# Fitting an antibody Fv to the helical face of a phasin

The binder, an antibody Fv, covers a helical surface of a bacterial phasin family protein, where lysine, arginine and glutamate side chains lie among small hydrophobic patches. All structures and outcomes here come from a structural model, so they are plausible predictions that have not been tested by experiment.

Target: MLQRNMEPVILHRNKIPNLPSSKEITMVVDLFSKALETPKTLPQPLVKANKLFVENMEKLLVLQMNSLKSYLDIGLNQMRAAAEITDLQSLQDFYKRQAEIAQTVQQKLMSDAKVMSEMATRFKTEMDGLTKATLEDVLPKAA

Starting Fv: VH: EVKLVESGPELKKPGETVKISCKASGFTFTDYLINWVKQAPGKGLKWMGWIKTDTGKLTYADDFKGRFAFSLETSASTAYLQINNLKNEDTATYFCARQRPFAEYFDYWGQGTTLTVSS VL: DIVMTQAPATLSVTPGDRVSLSCRASQSLYYGPYWYQQKSHESPRLLLKYNILRLSGIPSRFSGSGSGSDFTLTINSVEPEDVGMYYCQNDDDGRATFGGGTKLEIK

Here is the predicted structure of the unmutated complex.
Amino acid sequence: MLQRNMEPVILHRNKIPNLPSSKEITMVVDLFSKALETPKTLPQPLVKANKLFVENMEKLLVLQMNSLKSYLDIGLNQMRAAAEITDLQSLQDFYKRQAEIAQTVQQKLMSDAKVMSEMATRFKTEMDGLTKATLEDVLPKAA
Amino acid sequence: EVKLVESGPELKKPGETVKISCKASGFTFTDYLINWVKQAPGKGLKWMGWIKTDTGKLTYADDFKGRFAFSLETSASTAYLQINNLKNEDTATYFCARQRPFAEYFDYWGQGTTLTVSS
Amino acid sequence: DIVMTQAPATLSVTPGDRVSLSCRASQSLYYGPYWYQQKSHESPRLLLKYNILRLSGIPSRFSGSGSGSDFTLTINSVEPEDVGMYYCQNDDDGRATFGGGTKLEIK
Repeated sequence: MLQRNMEPVILHRNKIPNLPSSKEITMVVDLFSKALETPKTLPQPLVKANKLFVENMEKLLVLQMNSLKSYLDIGLNQMRAAAEITDLQSLQDFYKRQAEIAQTVQQKLMSDAKVMSEMATRFKTEMDGLTKATLEDVLPKAA
Repeated sequence: EVKLVESGPELKKPGETVKISCKASGFTFTDYLINWVKQAPGKGLKWMGWIKTDTGKLTYADDFKGRFAFSLETSASTAYLQINNLKNEDTATYFCARQRPFAEYFDYWGQGTTLTVSS
Repeated sequence: DIVMTQAPATLSVTPGDRVSLSCRASQSLYYGPYWYQQKSHESPRLLLKYNILRLSGIPSRFSGSGSGSDFTLTINSVEPEDVGMYYCQNDDDGRATFGGGTKLEIK
């Protein structure tokens, strides 16, 4: 499981994500079932991990929606500007504007990549910290 | 039911000390951060800092370094705000607020403690 | 530090109006702000997280929009119970910052 990332569908950063096999799904279900053999409430480490995962998934989805909206707005505005080309002067003005748009898009792409990298690093750090804290609670205390 | 219940209103004179309590119920106290927020009369919300209930690690906002101290009584699921050497500008309502350790927002708030400092 | 600027300071409306409350950040935000409502003599209540995600129990007339540094809380049809202060909040490396607030009142 840990060697097979369930990475987001983000075309610019990763290959096409691998779906878990039925064997991997069964192993995850067995671990979850074993953790739930105790009373009707979920074990605290699973509750904490689920809250962390859901919160990070909400953050990721909002970030991706904001980025998509931004790129769509740029594209639509350029389509409208292209519709205003009627002569050589307006054609020249359109192409001059394209250089500025290209710089803006490049800067946004670099910024988005940095944000995605920082989010991935933060998520890993949060998950590692939760795993460490869980092991300390389960392991016998050193005297 | 998640609740944060703060101590009652306080009337103090300059130079005195006050200790405001925030008692939590309905959730595992040590799984969250407790934030303190000041609201002067007729003014907006001003974040004072947080304390981690599991470790006691804390952070103060820059304007609240010095006379302000956060503390915990974990056995009573209670967070404390102590303000030393009270000044007239400390007159405000003080809120405690719960923060999940993986989030940046405050989902449950205490009812607020009104502090009046007057000569 | 990231400064959160809210406008207008006061907004007087008639019930049923569609109103928009502005929150501008001094830098672009990755996820957008959190929105709170504070009715008179009450504590704040969280309405929206990440600008657009409404909490359970919050009426659907509340919605968030915007991205980057400019964000808007919209109340599609104001009701009398919506009177109060509205704050946006951001978190910068574990440090919270509130906007100055917008007072919503009924004419």

Numbering runs sequentially along each chain. Binder residues are marked heavy or light, and unmarked residues belong to the target. At the outset, CDR-H3 sits against L52, E55, K59 and R122, while the light chain covers E58, V62, M65, V115 and M119.

## 1. Heavy A103L / light Y30Q

Heavy A103, in CDR-H3, rests on E55; light Y30, in CDR-L1, lies against V115 and hydrogen-bonds to E118. The variant comes out ahead in the prediction and becomes the running best.

The leucine reaches R122 as well as E55, and the glutamine makes a backbone hydrogen bond with N66, although heavy Y105 and light K49 let go of E55. Covering the aliphatic stems of charged residues may help, but the two mutations cannot be credited separately.

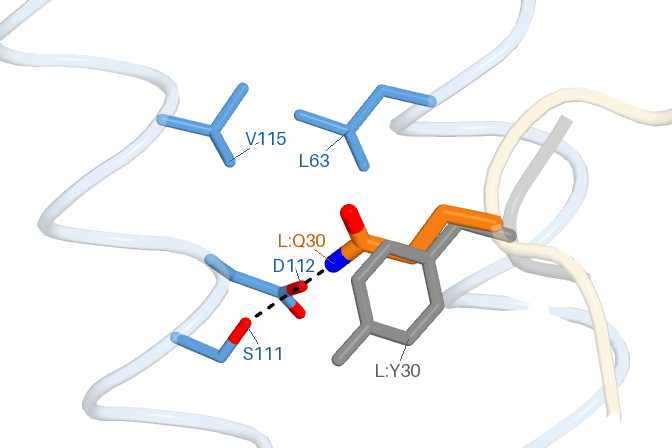
Light Y30Q near L63, S111, D112 and V115, with the old side chain (overlaid on the new pose) in gray, the new one in orange and target residues in blue. These views use one predicted model apiece and draw its polar contacts as dashes; only those that persist from model to model count as bonds in the text.

## 2. Light Y50L

Light Y50, in CDR-L2, lies across E58, K59 and V62. With leucine here, predicted binding is reduced, and the tyrosine stays.

The model finds no reliable placement for this variant. A broad, flat ring probably covers this stretch of helix in a way that a shorter, branched side chain cannot.

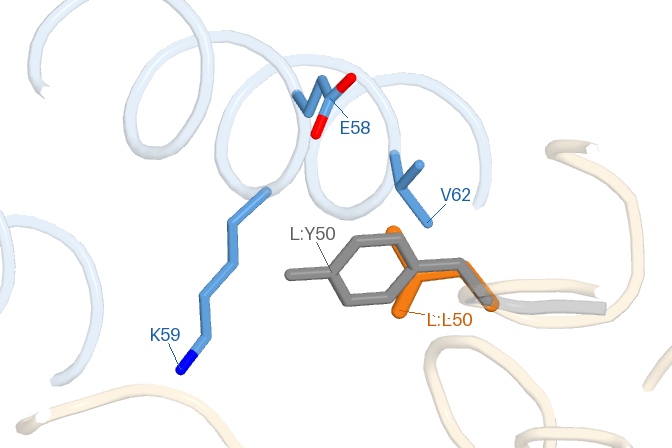
Light Y50L overlaid on the earlier pose, beside E58, K59 and V62.

## 3. Heavy L103S / light Q30Y

Heavy L103 touches E55 and R122, and light Q30 has its backbone bond to N66. The pair is expected to reduce affinity and is dropped.

The tyrosine regains V115, but the serine misses R122. The pose also shifts, breaking the salt bridge from heavy R100 to E55, which could contribute to the decline.

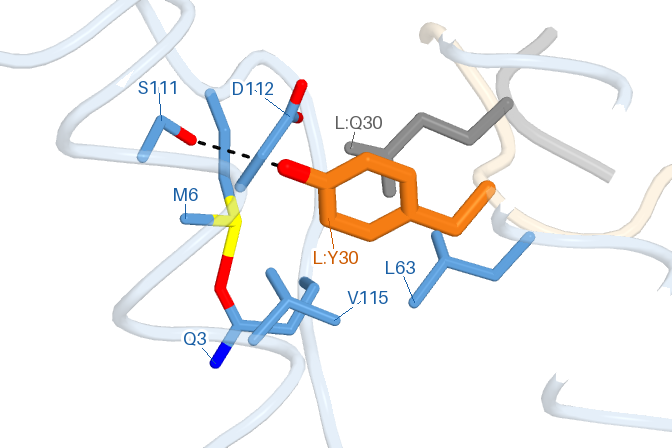
Light Q30Y with L63, S111, D112 and V115 among the surrounding residues.

## 4. Light Y31F

Light Y31, in CDR-L1, leans on K59 and L63. Removing its hydroxyl improves predicted binding, and the mutation is carried forward.

The phenylalanine keeps both contacts and adds V115, while neighboring light Q30 gains a hydrogen bond to D112. This largely greasy patch probably suits a plain ring, since a buried hydroxyl is costly without a partner.

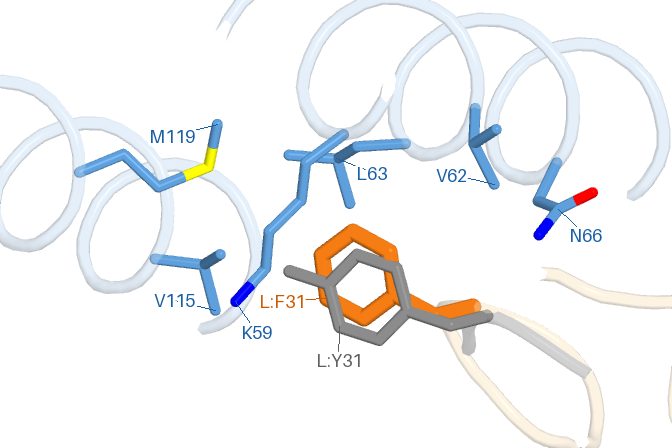
Light Y31F among K59, V62, L63, N66, V115 and M119.

## 5. Heavy E104D

Heavy E104, in CDR-H3, forms a salt bridge with K59. Predicted binding is essentially unchanged by the shorter acid, so the running best keeps glutamate.

Aspartate makes the same bridge, presumably because the flexible lysine can meet either length.

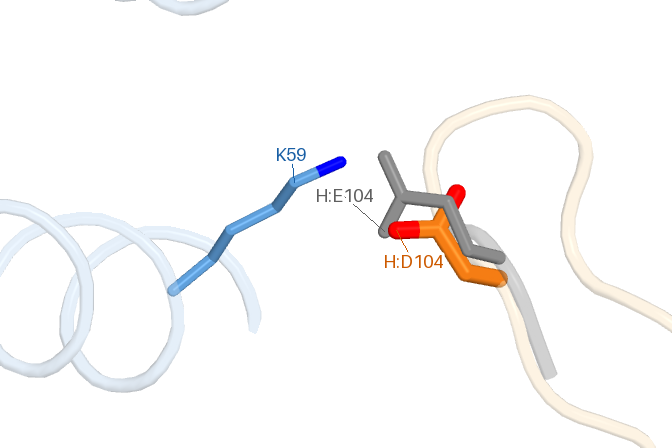
Heavy E104D beside K59.

## 6. Heavy P101D

Heavy P101, in CDR-H3, only grazes R122. The variant comes out about level in the prediction and is not kept.

The aspartate finds no lasting partner on the target. Placing an acid near an arginine does not guarantee a salt bridge.

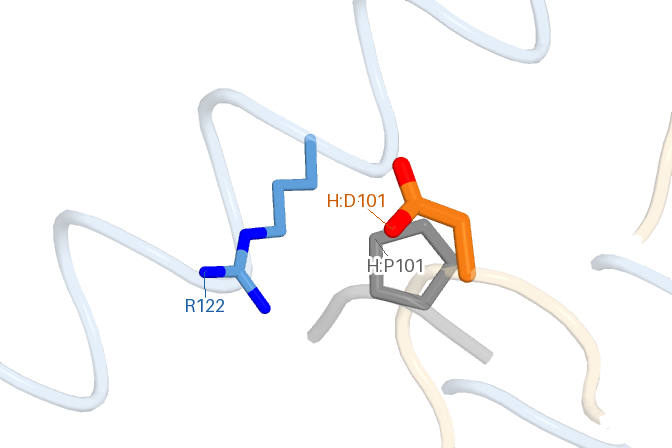
Heavy P101D near R122.

## 7. Heavy L103T / light G32R

Heavy L103 rests on E55, and light G32, in CDR-L1, just brushes N66. This combination falls behind in the prediction, leaving the running best in place.

The threonine still touches E55, but the arginine engages nothing consistently. Heavy Y105 and light K49 return to E55, while heavy F102 loses N56, K59 and R122. That disturbance of CDR-H3 may be the cost, and either mutation could cause it.

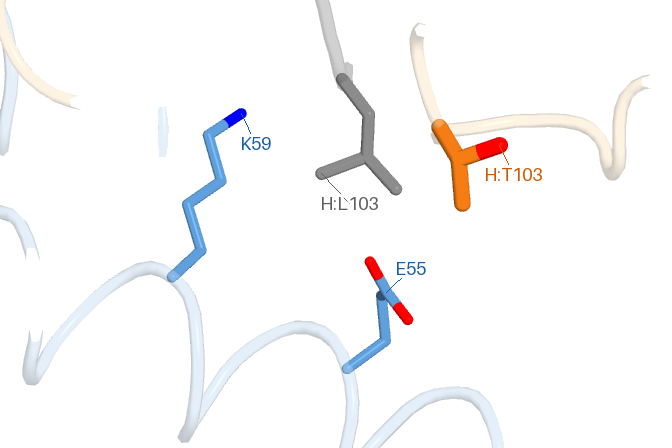
Heavy L103T with E55 and K59.

## 8. Heavy F102S

Heavy F102, in CDR-H3, contacts L52, N56, R122 and E126, with a backbone hydrogen bond to K59. Serine is expected to enhance affinity and joins the running best.

It hydrogen-bonds to N56 and E126 and makes backbone bonds with R122 and E126. Heavy R100 and heavy P101 now also lie against E126. The small polar side chain seems to let the whole loop settle closer, outweighing the loss of the ring.

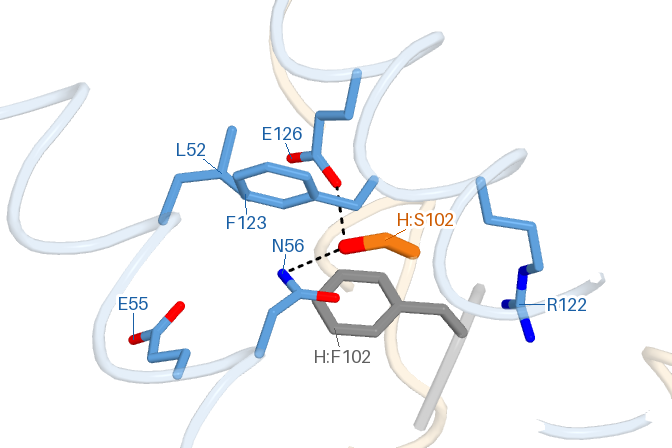
Heavy F102S among L52, E55, N56, R122, F123 and E126.

## 9. Heavy T28F / light L53F

Heavy T28, in CDR-H1, hydrogen-bonds to K48, and light L53, in CDR-L2, sits on E58. Predicted binding drops with the two phenylalanines, and neither is retained.

Heavy F28 merely leans on K48, light F53 moves to V62, and light I52 loses M65. Giving up the hydrogen bond may hurt, as may the rearranged CDR-L2 packing.

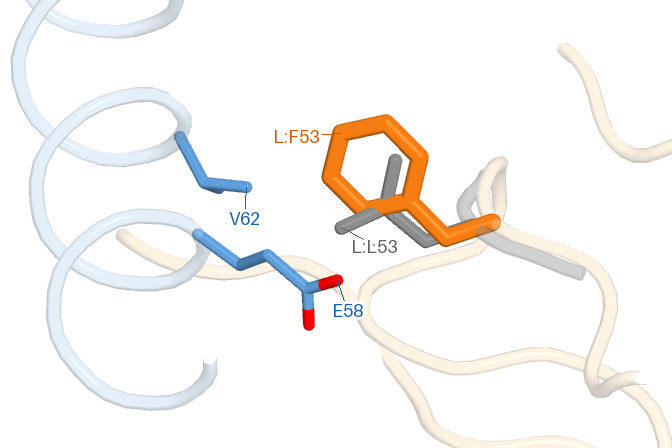
Light L53F with E58 and V62.

## 10. Heavy D31T / heavy E104D

Heavy D31, in CDR-H1, forms a salt bridge with K48, while heavy E104 now bridges both K59 and R122. Together the mutations come out ahead in the prediction, and both are adopted.

Heavy D104 preserves both bridges, and heavy S102 trades a backbone bond with R122 for one with K59. Heavy T31 only skims E126, G129, L130 and A133, so the contacts offer no clear explanation. Removing an acid near E126 might help, but heavy D31T is never tried alone, and the earlier neutral result for heavy E104D comes from a different loop sequence.

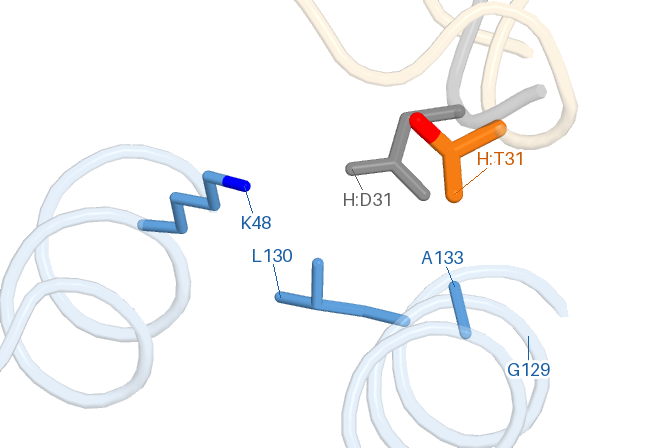
Heavy D31T with K48, G129, L130 and A133.

## 11. Heavy S102H

Heavy S102 sits against R122 and E126 and hydrogen-bonds with N56, K59 and E126. Histidine is expected to reduce affinity sharply, so serine remains.

The imidazole touches the same residues as the earlier phenylalanine and still bonds to E126. However, heavy R100 loses its packing on L52 and E126, and heavy L103 leaves K59. A ring here, even a polar one, appears to prop the loop away from the target.

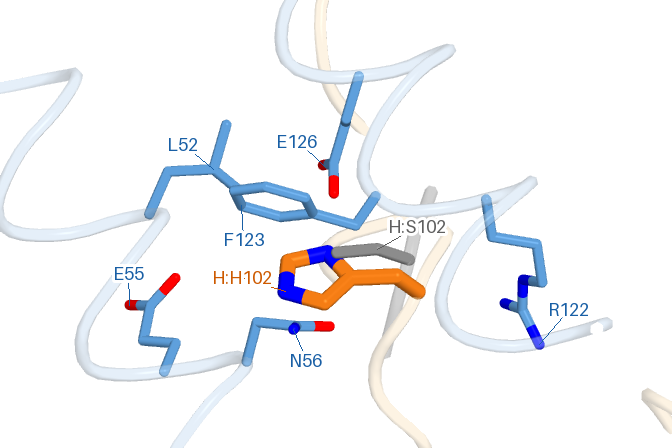
Heavy S102H among L52, E55, N56, R122, F123 and E126.

## 12. Heavy R100L / light Y50T

Heavy R100, in CDR-H3, lies along L52 and forms salt bridges with E55 and E126; light Y50 covers K59 and V62. The variant lands far behind in the prediction and is discarded.

No dependable pose emerges. Leucine cannot pair with the glutamates and threonine lacks the ring's breadth, so both losses may count.

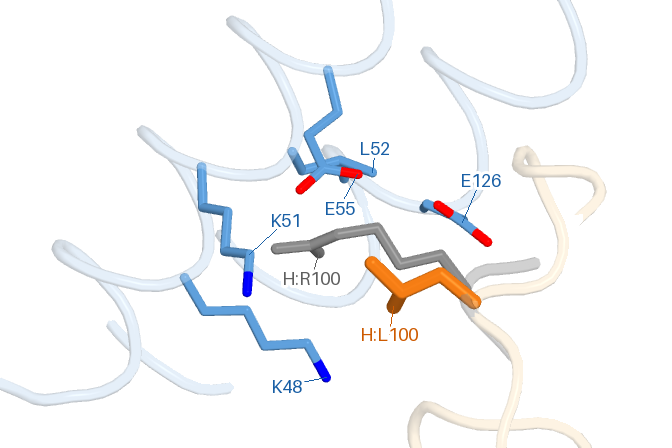
Heavy R100L with K48, K51, L52, E55 and E126.

## 13. Heavy D104T / light Y50G

Heavy D104 pairs with K59 and R122, and light Y50 lies on K59 and V62. Predicted binding is greatly reduced, and the running best stands.

Again the model cannot place the Fv with confidence. K59 would lose both its charge partner and its aromatic cover. Since replacing light Y50 alone already unsettles the pose, the acid's own share is uncertain.

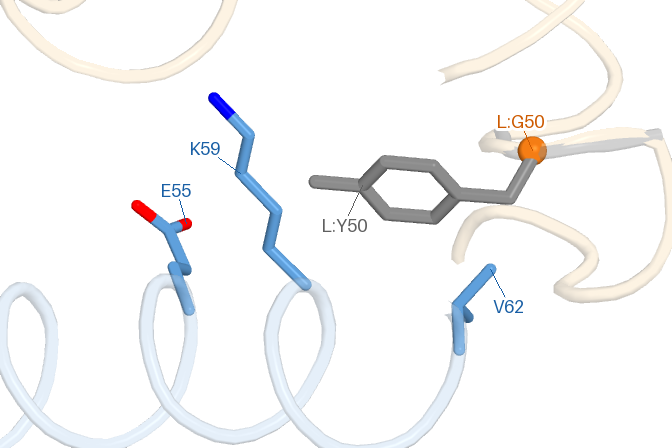
Light Y50G overlaid on the earlier pose, beside E55, K59 and V62.

## 14. Heavy R100N

Heavy R100 spans E55 and E126, with its stem against L52. Asparagine brings a large fall in predicted affinity and is not adopted.

Its one contact is a hydrogen bond to E126, and heavy P101, S102 and L103 each lose a contact too. Arginine's length and charge probably anchor the whole loop.

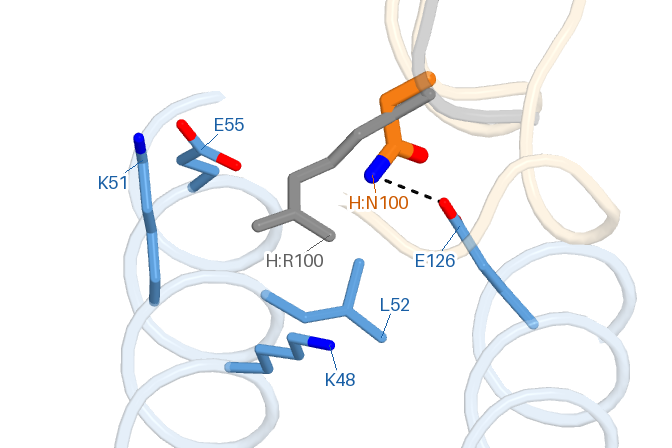
Heavy R100N with K48, K51, L52, E55 and E126.

## What the target wants

The best design overall is variant 10, carrying heavy D31T/F102S/A103L/E104D and light Y30Q/Y31F. It is far ahead of the start in the prediction, and its interface is modelled with confidence.

Final Fv: VH: EVKLVESGPELKKPGETVKISCKASGFTFTTYLINWVKQAPGKGLKWMGWIKTDTGKLTYADDFKGRFAFSLETSASTAYLQINNLKNEDTATYFCARQRPSLDYFDYWGQGTTLTVSS VL: DIVMTQAPATLSVTPGDRVSLSCRASQSLQFGPYWYQQKSHESPRLLLKYNILRLSGIPSRFSGSGSGSDFTLTINSVEPEDVGMYYCQNDDDGRATFGGGTKLEIK

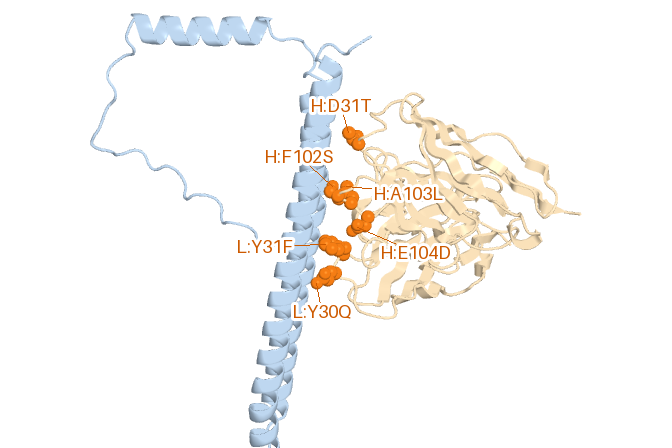
The final complex, with the target in pale blue, the binder in pale orange and side chains that differ from the start as orange spheres.

The predictions favor a close-fitting CDR-H3 that matches the target's charges: arginine at heavy 100 for E55 and E126, a small polar serine at heavy 102 for N56 and E126, and an acid of either length at heavy 104 for K59 and R122. On the light chain they favor two rings, phenylalanine at light 31 over L63, V115 and M119, and tyrosine at light 50 over K59 and V62. Leucine at heavy 103, glutamine at light 30 and threonine at heavy 28 and heavy 31 belong to the preferred design, though none is tested alone.

The predictions argue against a ring at heavy 102, a shorter neutral residue at heavy 100, and a smaller side chain at light 50. Added charges that find no partner show no sign of helping.